# Side-chain changes in a minibinder against a Leptospira amidase domain-containing protein

The starting design is a 71-residue, three-helix minibinder set against an amidase domain-containing protein from Leptospira saintgironsiae. All structures and binding effects described here come from model predictions, and experiments might show something different.

Target sequence: MIMILNPNEINFVELTLTTRVPDHFIENNQVIDPVIAGKIELDRKYRQEFSTAIPRSNPCNYYNCHGLTFASRRTRVINSNEIQIILEDDSYKQIENIRNVMPGDIVVYYQEGDAQHSAIVINVDLTTVLTQVKVVSKWGEGSEFIHLINDCPYARDSDEIKYYRVHSVEHE

Starting binder sequence: SEVEELLEEANEVLELMVYNANTSPELREAWEELQELAQRLEDAADDDDVSDEEFEEMAKQFQRLARKANR

Co-folded model of the target and the binder:
Amino acid sequence: MIMILNPNEINFVELTLTTRVPDHFIENNQVIDPVIAGKIELDRKYRQEFSTAIPRSNPCNYYNCHGLTFASRRTRVINSNEIQIILEDDSYKQIENIRNVMPGDIVVYYQEGDAQHSAIVINVDLTTVLTQVKVVSKWGEGSEFIHLINDCPYARDSDEIKYYRVHSVEHE
Amino acid sequence: SEVEELLEEANEVLELMVYNANTSPELREAWEELQELAQRLEDAADDDDVSDEEFEEMAKQFQRLARKANR
Repeated sequence: MIMILNPNEINFVELTLTTRVPDHFIENNQVIDPVIAGKIELDRKYRQEFSTAIPRSNPCNYYNCHGLTFASRRTRVINSNEIQIILEDDSYKQIENIRNVMPGDIVVYYQEGDAQHSAIVINVDLTTVLTQVKVVSKWGEGSEFIHLINDCPYARDSDEIKYYRVHSVEHE
Repeated sequence: SEVEELLEEANEVLELMVYNANTSPELREAWEELQELAQRLEDAADDDDVSDEEFEEMAKQFQRLARKANR
């Protein structure tokens, strides 16, 4: 029998987060309550399922994947439309050729145009026929993981993975 | 049974996600969609007119939405 549940109040705050464009505020929410046991158990299950991914933090509610990538671990960015605003306003340019990807570049995992997940590139191995990209990403309220680009839960649902690099706006 | 295990797993996902649902409108909407889809899975399990293929597709859709809501 499927239970009928009602969402509870939870404590969160919105931080001031903007792009380079004046008055473009990015919707965000930092959950200030402790990580609940169910989320800690999910993180443990992910560590078992993705045994080659290396955890490098404990679970926490302060930030999610996009919070790591775009908000310095300060908050969560959930709305996929906000990601597109950040990419455009802050002059991220897509890197079409994976062989040009470098540490510090970012990755966005898309499903039907929606930014489902994002990561930061930490290593690119060009010495093999298949270029191997290693990233760090935050798995929701779970841990940060160091993993190969496809070695995470979100890759299974992605139909497109794009790489980006930020550029200076001072250049015309 | 496999169906009962799937429905129990769906309840566990719903309970896990209800905690976050009020933290953003997108999570609230995703959680409500999960609730509705879980109910449709339960209804479909007892419906002789629903094929195994249709049921399997609904279960896959549930799992995809659950991962989307937990990003």

The binder's first two helices lie along the target's N-terminal stretch, from M1 to P7. The loop between them meets target I10, F12, V31, I36, R76 and E141. The third helix and the tail reach target K39, I78, D114, Q116, Y154 and D157. Each mutant is made from the current lead, initially this design, and compared with it.

## R67A/R71T

The predicted effect of R67A/R71T is negative, and no reliable pose emerges. In the starting design, binder R67 forms a salt bridge with target D157, while R71 hydrogen-bonds to the target's I78 backbone and rests on Q116. Short, uncharged replacements probably cannot span these gaps.

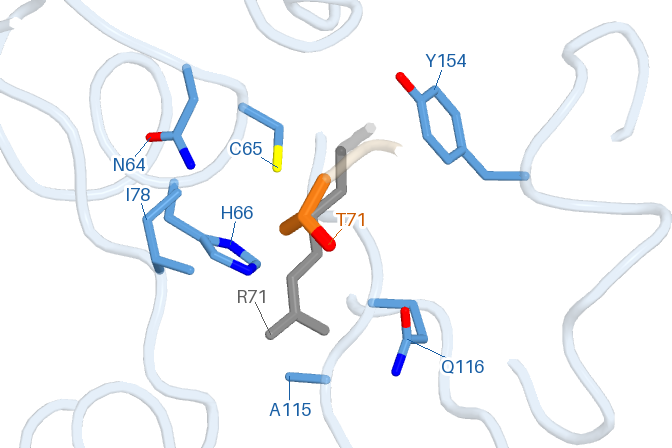
R71T near target I78, Q116 and Y154, with the old side chain gray, the new one orange and target residues blue. Each close-up shows one of several predicted models, with close polar atoms joined by dashes; the discussion ignores those that don't recur across predictions.

## A21H/E26P

A21H/E26P is disfavored by the calculation, which cannot place the binder with confidence. Binder A21 lies against target P7, and E26 against target I78. Histidine may crowd the first site, or proline may distort the start of the second helix.

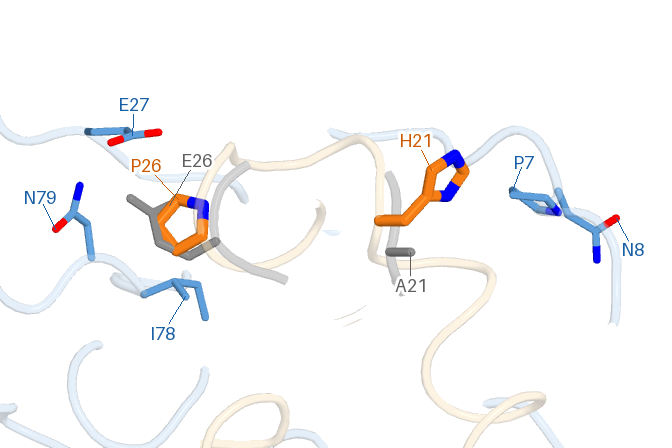
A21H and E26P with target P7, N8, E27, I78 and N79.

## E42Y/R64H

The E42Y/R64H mutant is predicted to bind more weakly, with an uncertain pose. Binder E42 accepts backbone hydrogen bonds from target M1 and I2, and binder R64 lies against target D157. Both changes give up a charge that plausibly suits its surroundings.

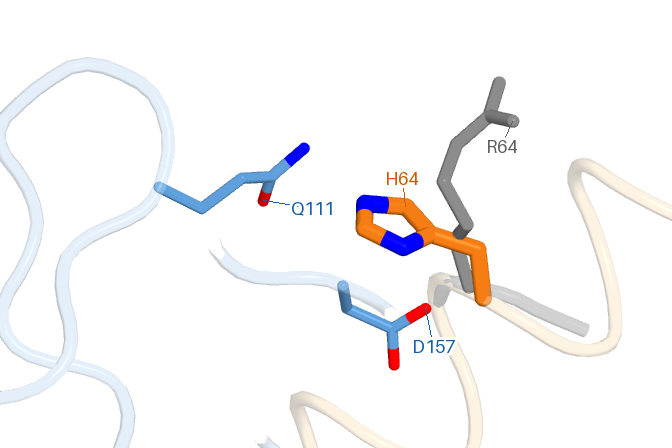
R64H beside target Q111 and D157.

## E26S/E42L

For E26S/E42L the predicted effect is negative, again without a dependable pose. Serine offers less surface to target I78, and leucine cannot hydrogen-bond to the target's N-terminal backbone. Binder E42 may be useful, although neither of its replacements is tested alone.

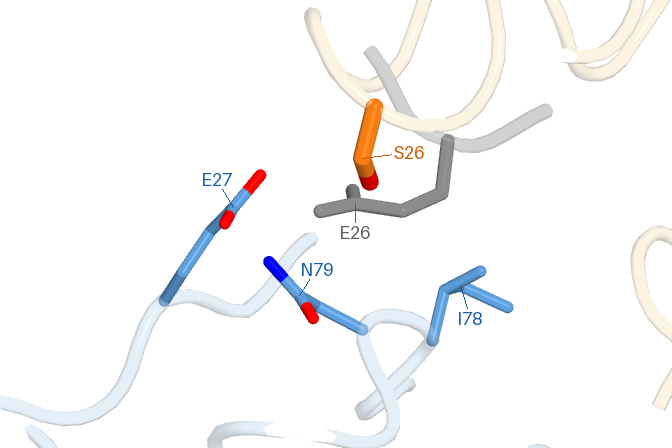
E26S near target E27, I78 and N79.

## L16I/R71L

The calculation disfavors L16I/R71L and leaves the binder's position unresolved. Binder L16 sits against target G38 and K39, where isoleucine's branching close to the backbone may fit less well. Leucine at binder position 71 gives up arginine's hydrogen bond to the target's I78 backbone.

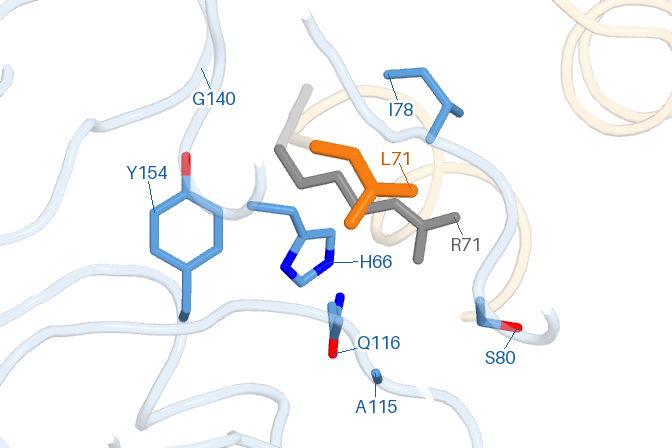
R71L among target I78, S80, Q116 and Y154.

## Y19H/K68F

Y19H/K68F is predicted to bind far more tightly and becomes the current lead. Binder H19 keeps tyrosine's contacts with target I10 and I36, adds V31, and hydrogen-bonds to E141, which binder N20 releases. A compact, polar ring seems suited to this greasy patch bordered by an acid.

Binder F68 gives up lysine's salt bridge and only grazes target D114. Binder L16 gains contacts with target K39 and L42, while binder L7 leaves target I2. Histidine offers the clearer explanation, but the changes are not separated.

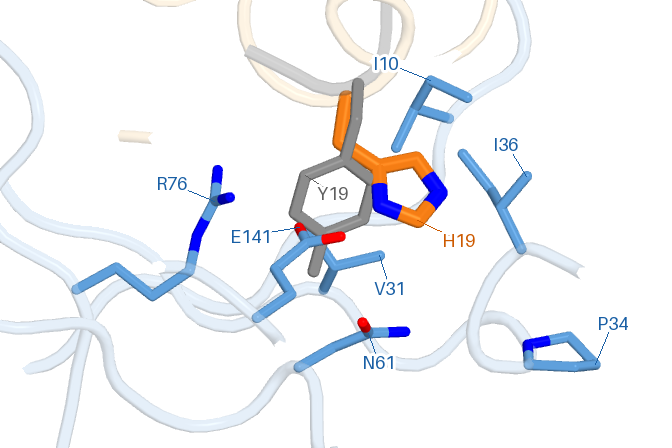
Y19H with target I10, V31, I36 and E141, the old binder overlaid on the new pose.

## H19F/L27F

H19F/L27F has a strongly negative predicted effect. Binder F19 still touches target I10 and V31, but leaves I36 and cannot hydrogen-bond to E141. Binder F27 meets target I78 just as leucine does. The lost polar contact is a plausible cause, though the added bulk at position 27 may contribute.

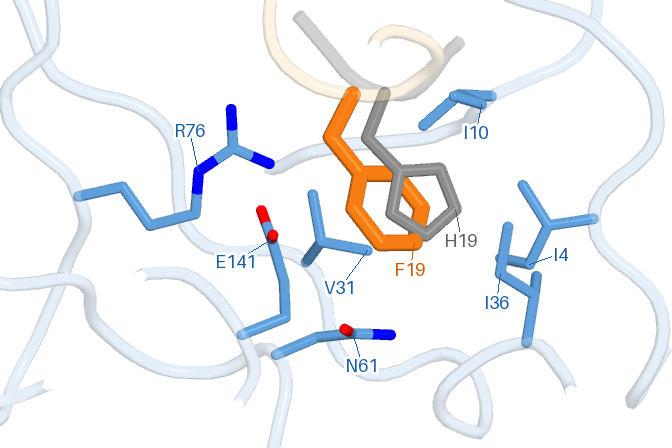
H19F with target I10, V31, I36, N61 and E141.

## N22E/R71M

Weaker binding is predicted for N22E/R71M. Binder N22 hydrogen-bonds to target N8 and the P7 backbone, whereas glutamate merely touches target I10. Binder M71 retains a backbone hydrogen bond to target N64 but loses arginine's salt bridge with D114 and its contacts with I78 and Q116. Length without charge appears insufficient there.

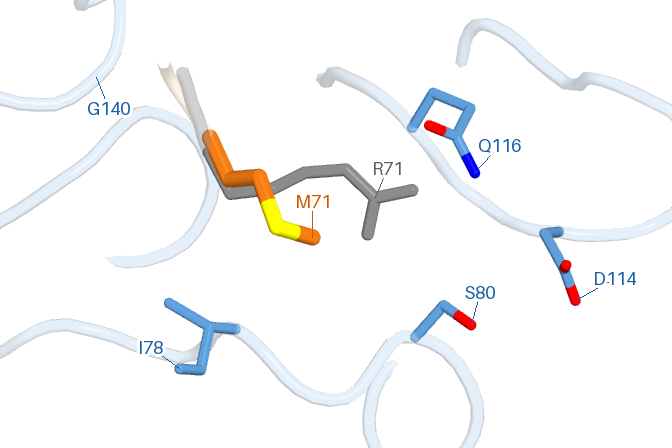
R71M near target I78, D114 and Q116.

## N70F/R71Y

N70F/R71Y is heavily disfavored by the calculation, and no trustworthy pose remains. In the current lead, binder N70 hydrogen-bonds to target K39, Y154 and the W139 backbone. Phenylalanine's side chain can make none of these bonds, and tyrosine lacks R71's charge. The site probably accommodates a polar tail better than bulky rings.

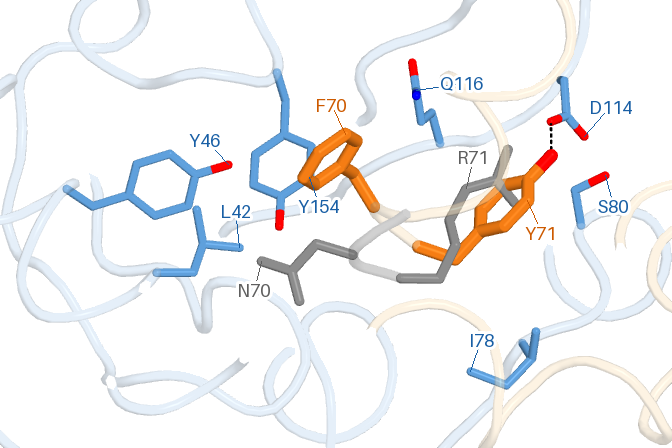
N70F and R71Y with target L42, Y46, I78, D114, Q116 and Y154.

## V18H/E26D

The predicted effect of V18H/E26D is positive, and this mutant takes over as the current lead. Binder H18 trades valine's contacts with target L5 and P7 for contact with N8, including a hydrogen bond between backbones. Binder E26 sits near the like-charged target D114, whereas the shorter aspartate hydrogen-bonds to target N79, plausibly easing repulsion. Binder N20 also regains its bond to target E141.

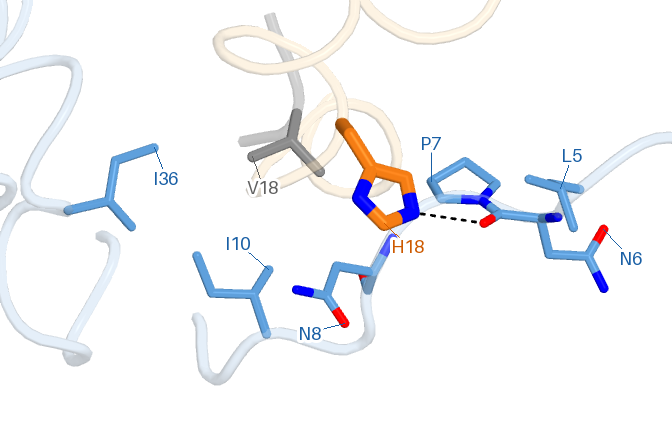
V18H beside target L5, P7 and N8.

## N20R/D26E

N20R/D26E is predicted to bind more weakly. Binder R20 forms a salt bridge with target E141 but approaches the positive K39 and R76. Binder E26 keeps the bond to target N79 while nearing the acidic E27. Repulsion at either site may outweigh the new bridge, and binder N70 also loses its bonds to target K39 and W139.

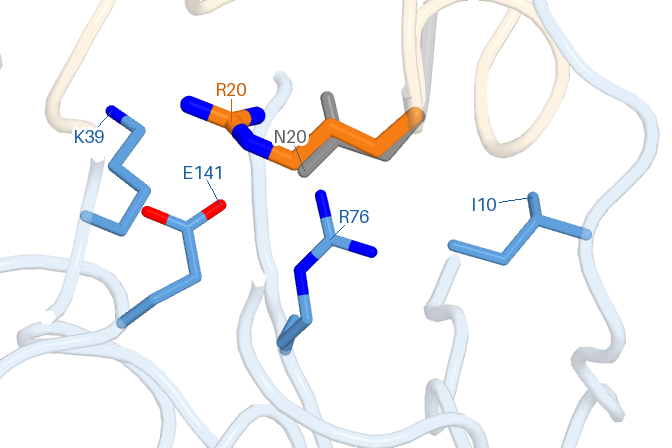
N20R among target K39, R76 and E141.

## E15L/Q35M

The calculation strongly disfavors E15L/Q35M and finds no convincing pose. In the current lead, binder E15 only brushes target I36, and binder Q35 hardly reaches target I4 and L5. Such faint contacts do not explain so large an effect.

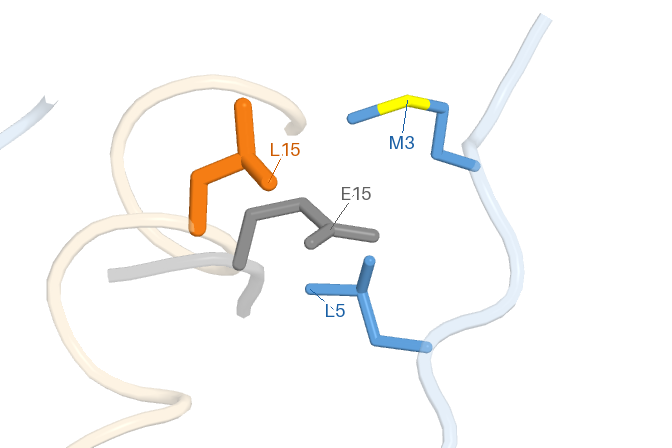
E15L near target M3 and L5.

## N20E/R67M

For N20E/R67M, the predicted effect is negative. Binder E20 forms salt bridges with target K39 and R76 but lies near the negative E141. This mirrors arginine at the same position, suggesting that either charge meets an unfavorable neighbor. Binder M67 shifts from target Q111 and Q116 to Y154 and D157, and binder H18 loses its backbone bond to target N8.

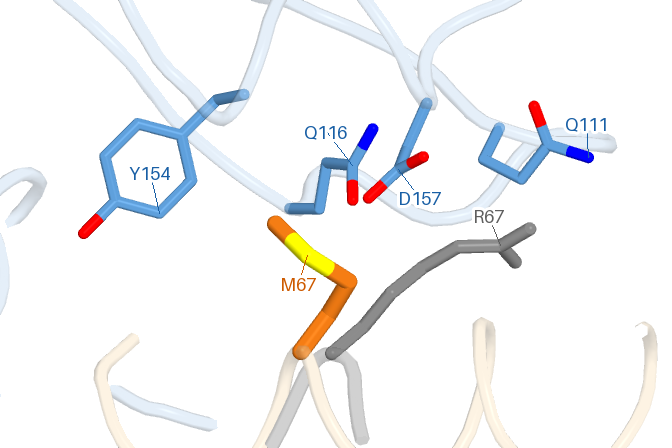
R67M with target Q111, Q116, Y154 and D157.

## L16F/A69Y

Much weaker binding is predicted for L16F/A69Y. Binder F16 keeps contact with target K39 but loses G38. Binder Y69 makes the same backbone hydrogen bond to target K39 as alanine, so its ring adds no contact. Poor steric fit is possible, but the contacts account little for the size of the loss.

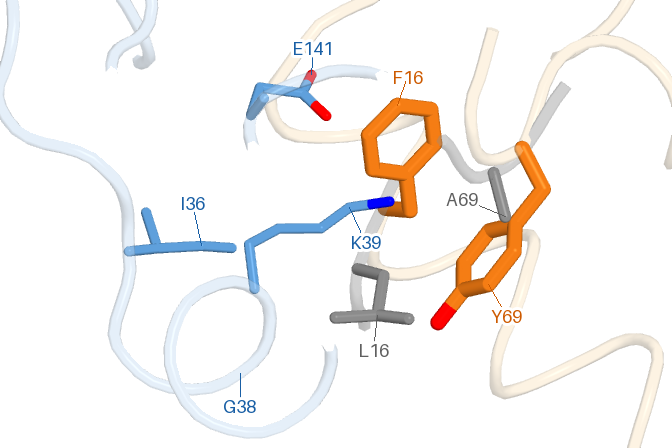
L16F and A69Y around target I36, G38, K39 and E141.

## D26E/N70D

D26E/N70D is disfavored by the calculation. Binder E26 hydrogen-bonds to the backbone of target N79 and S80 but again approaches an acid, this time D114. Binder D70 gains a salt bridge with target K39 and a hydrogen bond to Y46, yet loses asparagine's bonds to the W139 and E141 backbone. Unlike an amide, a charged carboxylate cannot donate to backbone carbonyls, which may explain that loss.

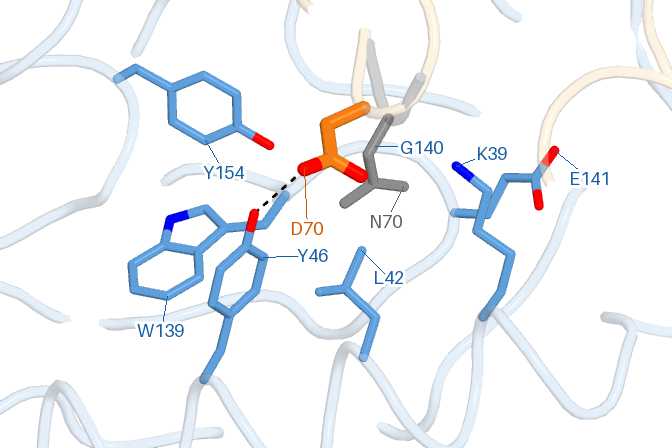
N70D with target K39, Y46, W139, E141 and Y154.

## N20D/S24I

The predicted effect of N20D/S24I is large and negative. Binder D20 pairs with target R76 but replaces the hydrogen bond to E141 with like-charge proximity. Binder I24 keeps serine's contact with target I78 and adds N29. Meanwhile binder H18 leaves target N8 and H19 leaves target I36, suggesting that the loop is unsettled.

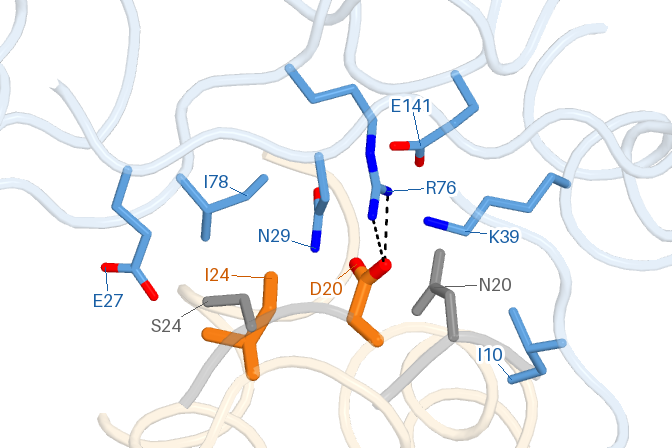
N20D and S24I with target N29, R76, I78 and E141.

## P25K/E32I

P25K/E32I is predicted to bind more tightly and becomes the current lead. Binder K25, like proline, scarcely reaches target E27, and position 32 makes no lasting target contact with either side chain. The gains lie elsewhere: binder Q39 meets target I2, E42 hydrogen-bonds to the target's M1 backbone, and F68 settles against target I78. The second helix may sit differently, but the changed residues' own contacts do not explain the result.

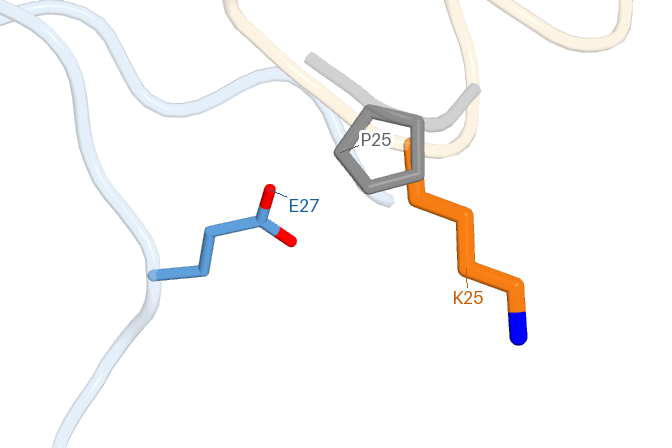
P25K beside target E27.

## H18A/H19E

H18A/H19E is strongly disfavored by the calculation. Binder A18 exchanges contact with target L5 for I4 and a backbone hydrogen bond to N8. Binder E19 still touches target I36 but loses I10 and the bond to E141. Like phenylalanine, glutamate is a poor hydrogen-bond partner for that acid, although the change at position 18 may share responsibility.

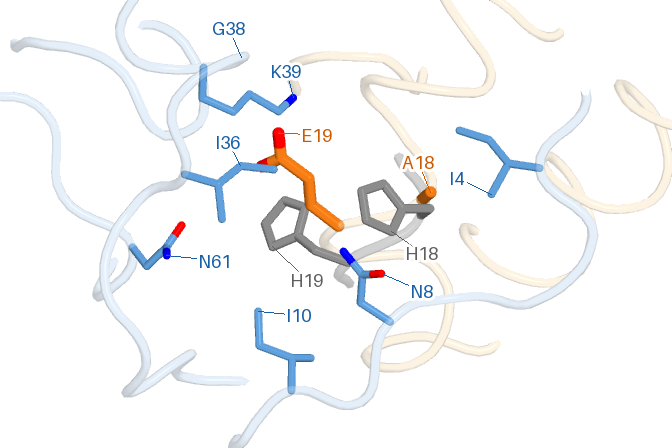
H18A and H19E with target I4, N8, I10 and I36.

## The resulting design

The best design carries V18H/Y19H/P25K/E26D/E32I/K68F. It is predicted to bind far more tightly than the starting design, and its interface is modelled with confidence.

Final binder sequence: SEVEELLEEANEVLELMHHNANTSKDLREAWIELQELAQRLEDAADDDDVSDEEFEEMAKQFQRLARFANR

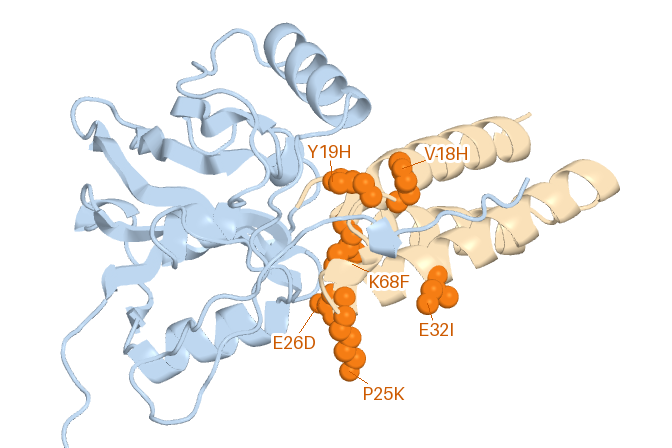
The whole final complex, with the target pale blue, the binder pale orange and side chains that differ from the start as orange spheres.

## What the target wants from a binder

Because every mutant combines changes, the preferences at individual positions are inferences. In and around the binder's first loop, the predictions favor histidine at 19, covering target I10 and I36 while hydrogen-bonding to E141. They favor neutral asparagine at 20, among the mixed charges of target K39, R76 and E141. At 26, short aspartate reaches target N79, whereas glutamate strays toward target E27 or D114.

At the binder's tail, they favor asparagine at 70, bonding to target K39 and the W139 and E141 backbone. Arginine is preferred at 67 and 71, where it can pair with target D114 and lie along Q116.

Packing completes the interface: binder L16 on target G38 and K39; binder H18, A21, N22 and W31 along target L5 and P7; binder T23 on target F12 and N29; and binder L27 and F68 on target I78. Binder E42 supplies a hydrogen bond at the target's N-terminus.

The predictions argue against a charge at binder position 20, phenylalanine or glutamate at 19, aromatic bulk at 16, 69 or 70, and loss of either tail arginine. A new salt bridge appears to be a poor bargain when it brings a like charge close or displaces existing hydrogen bonds.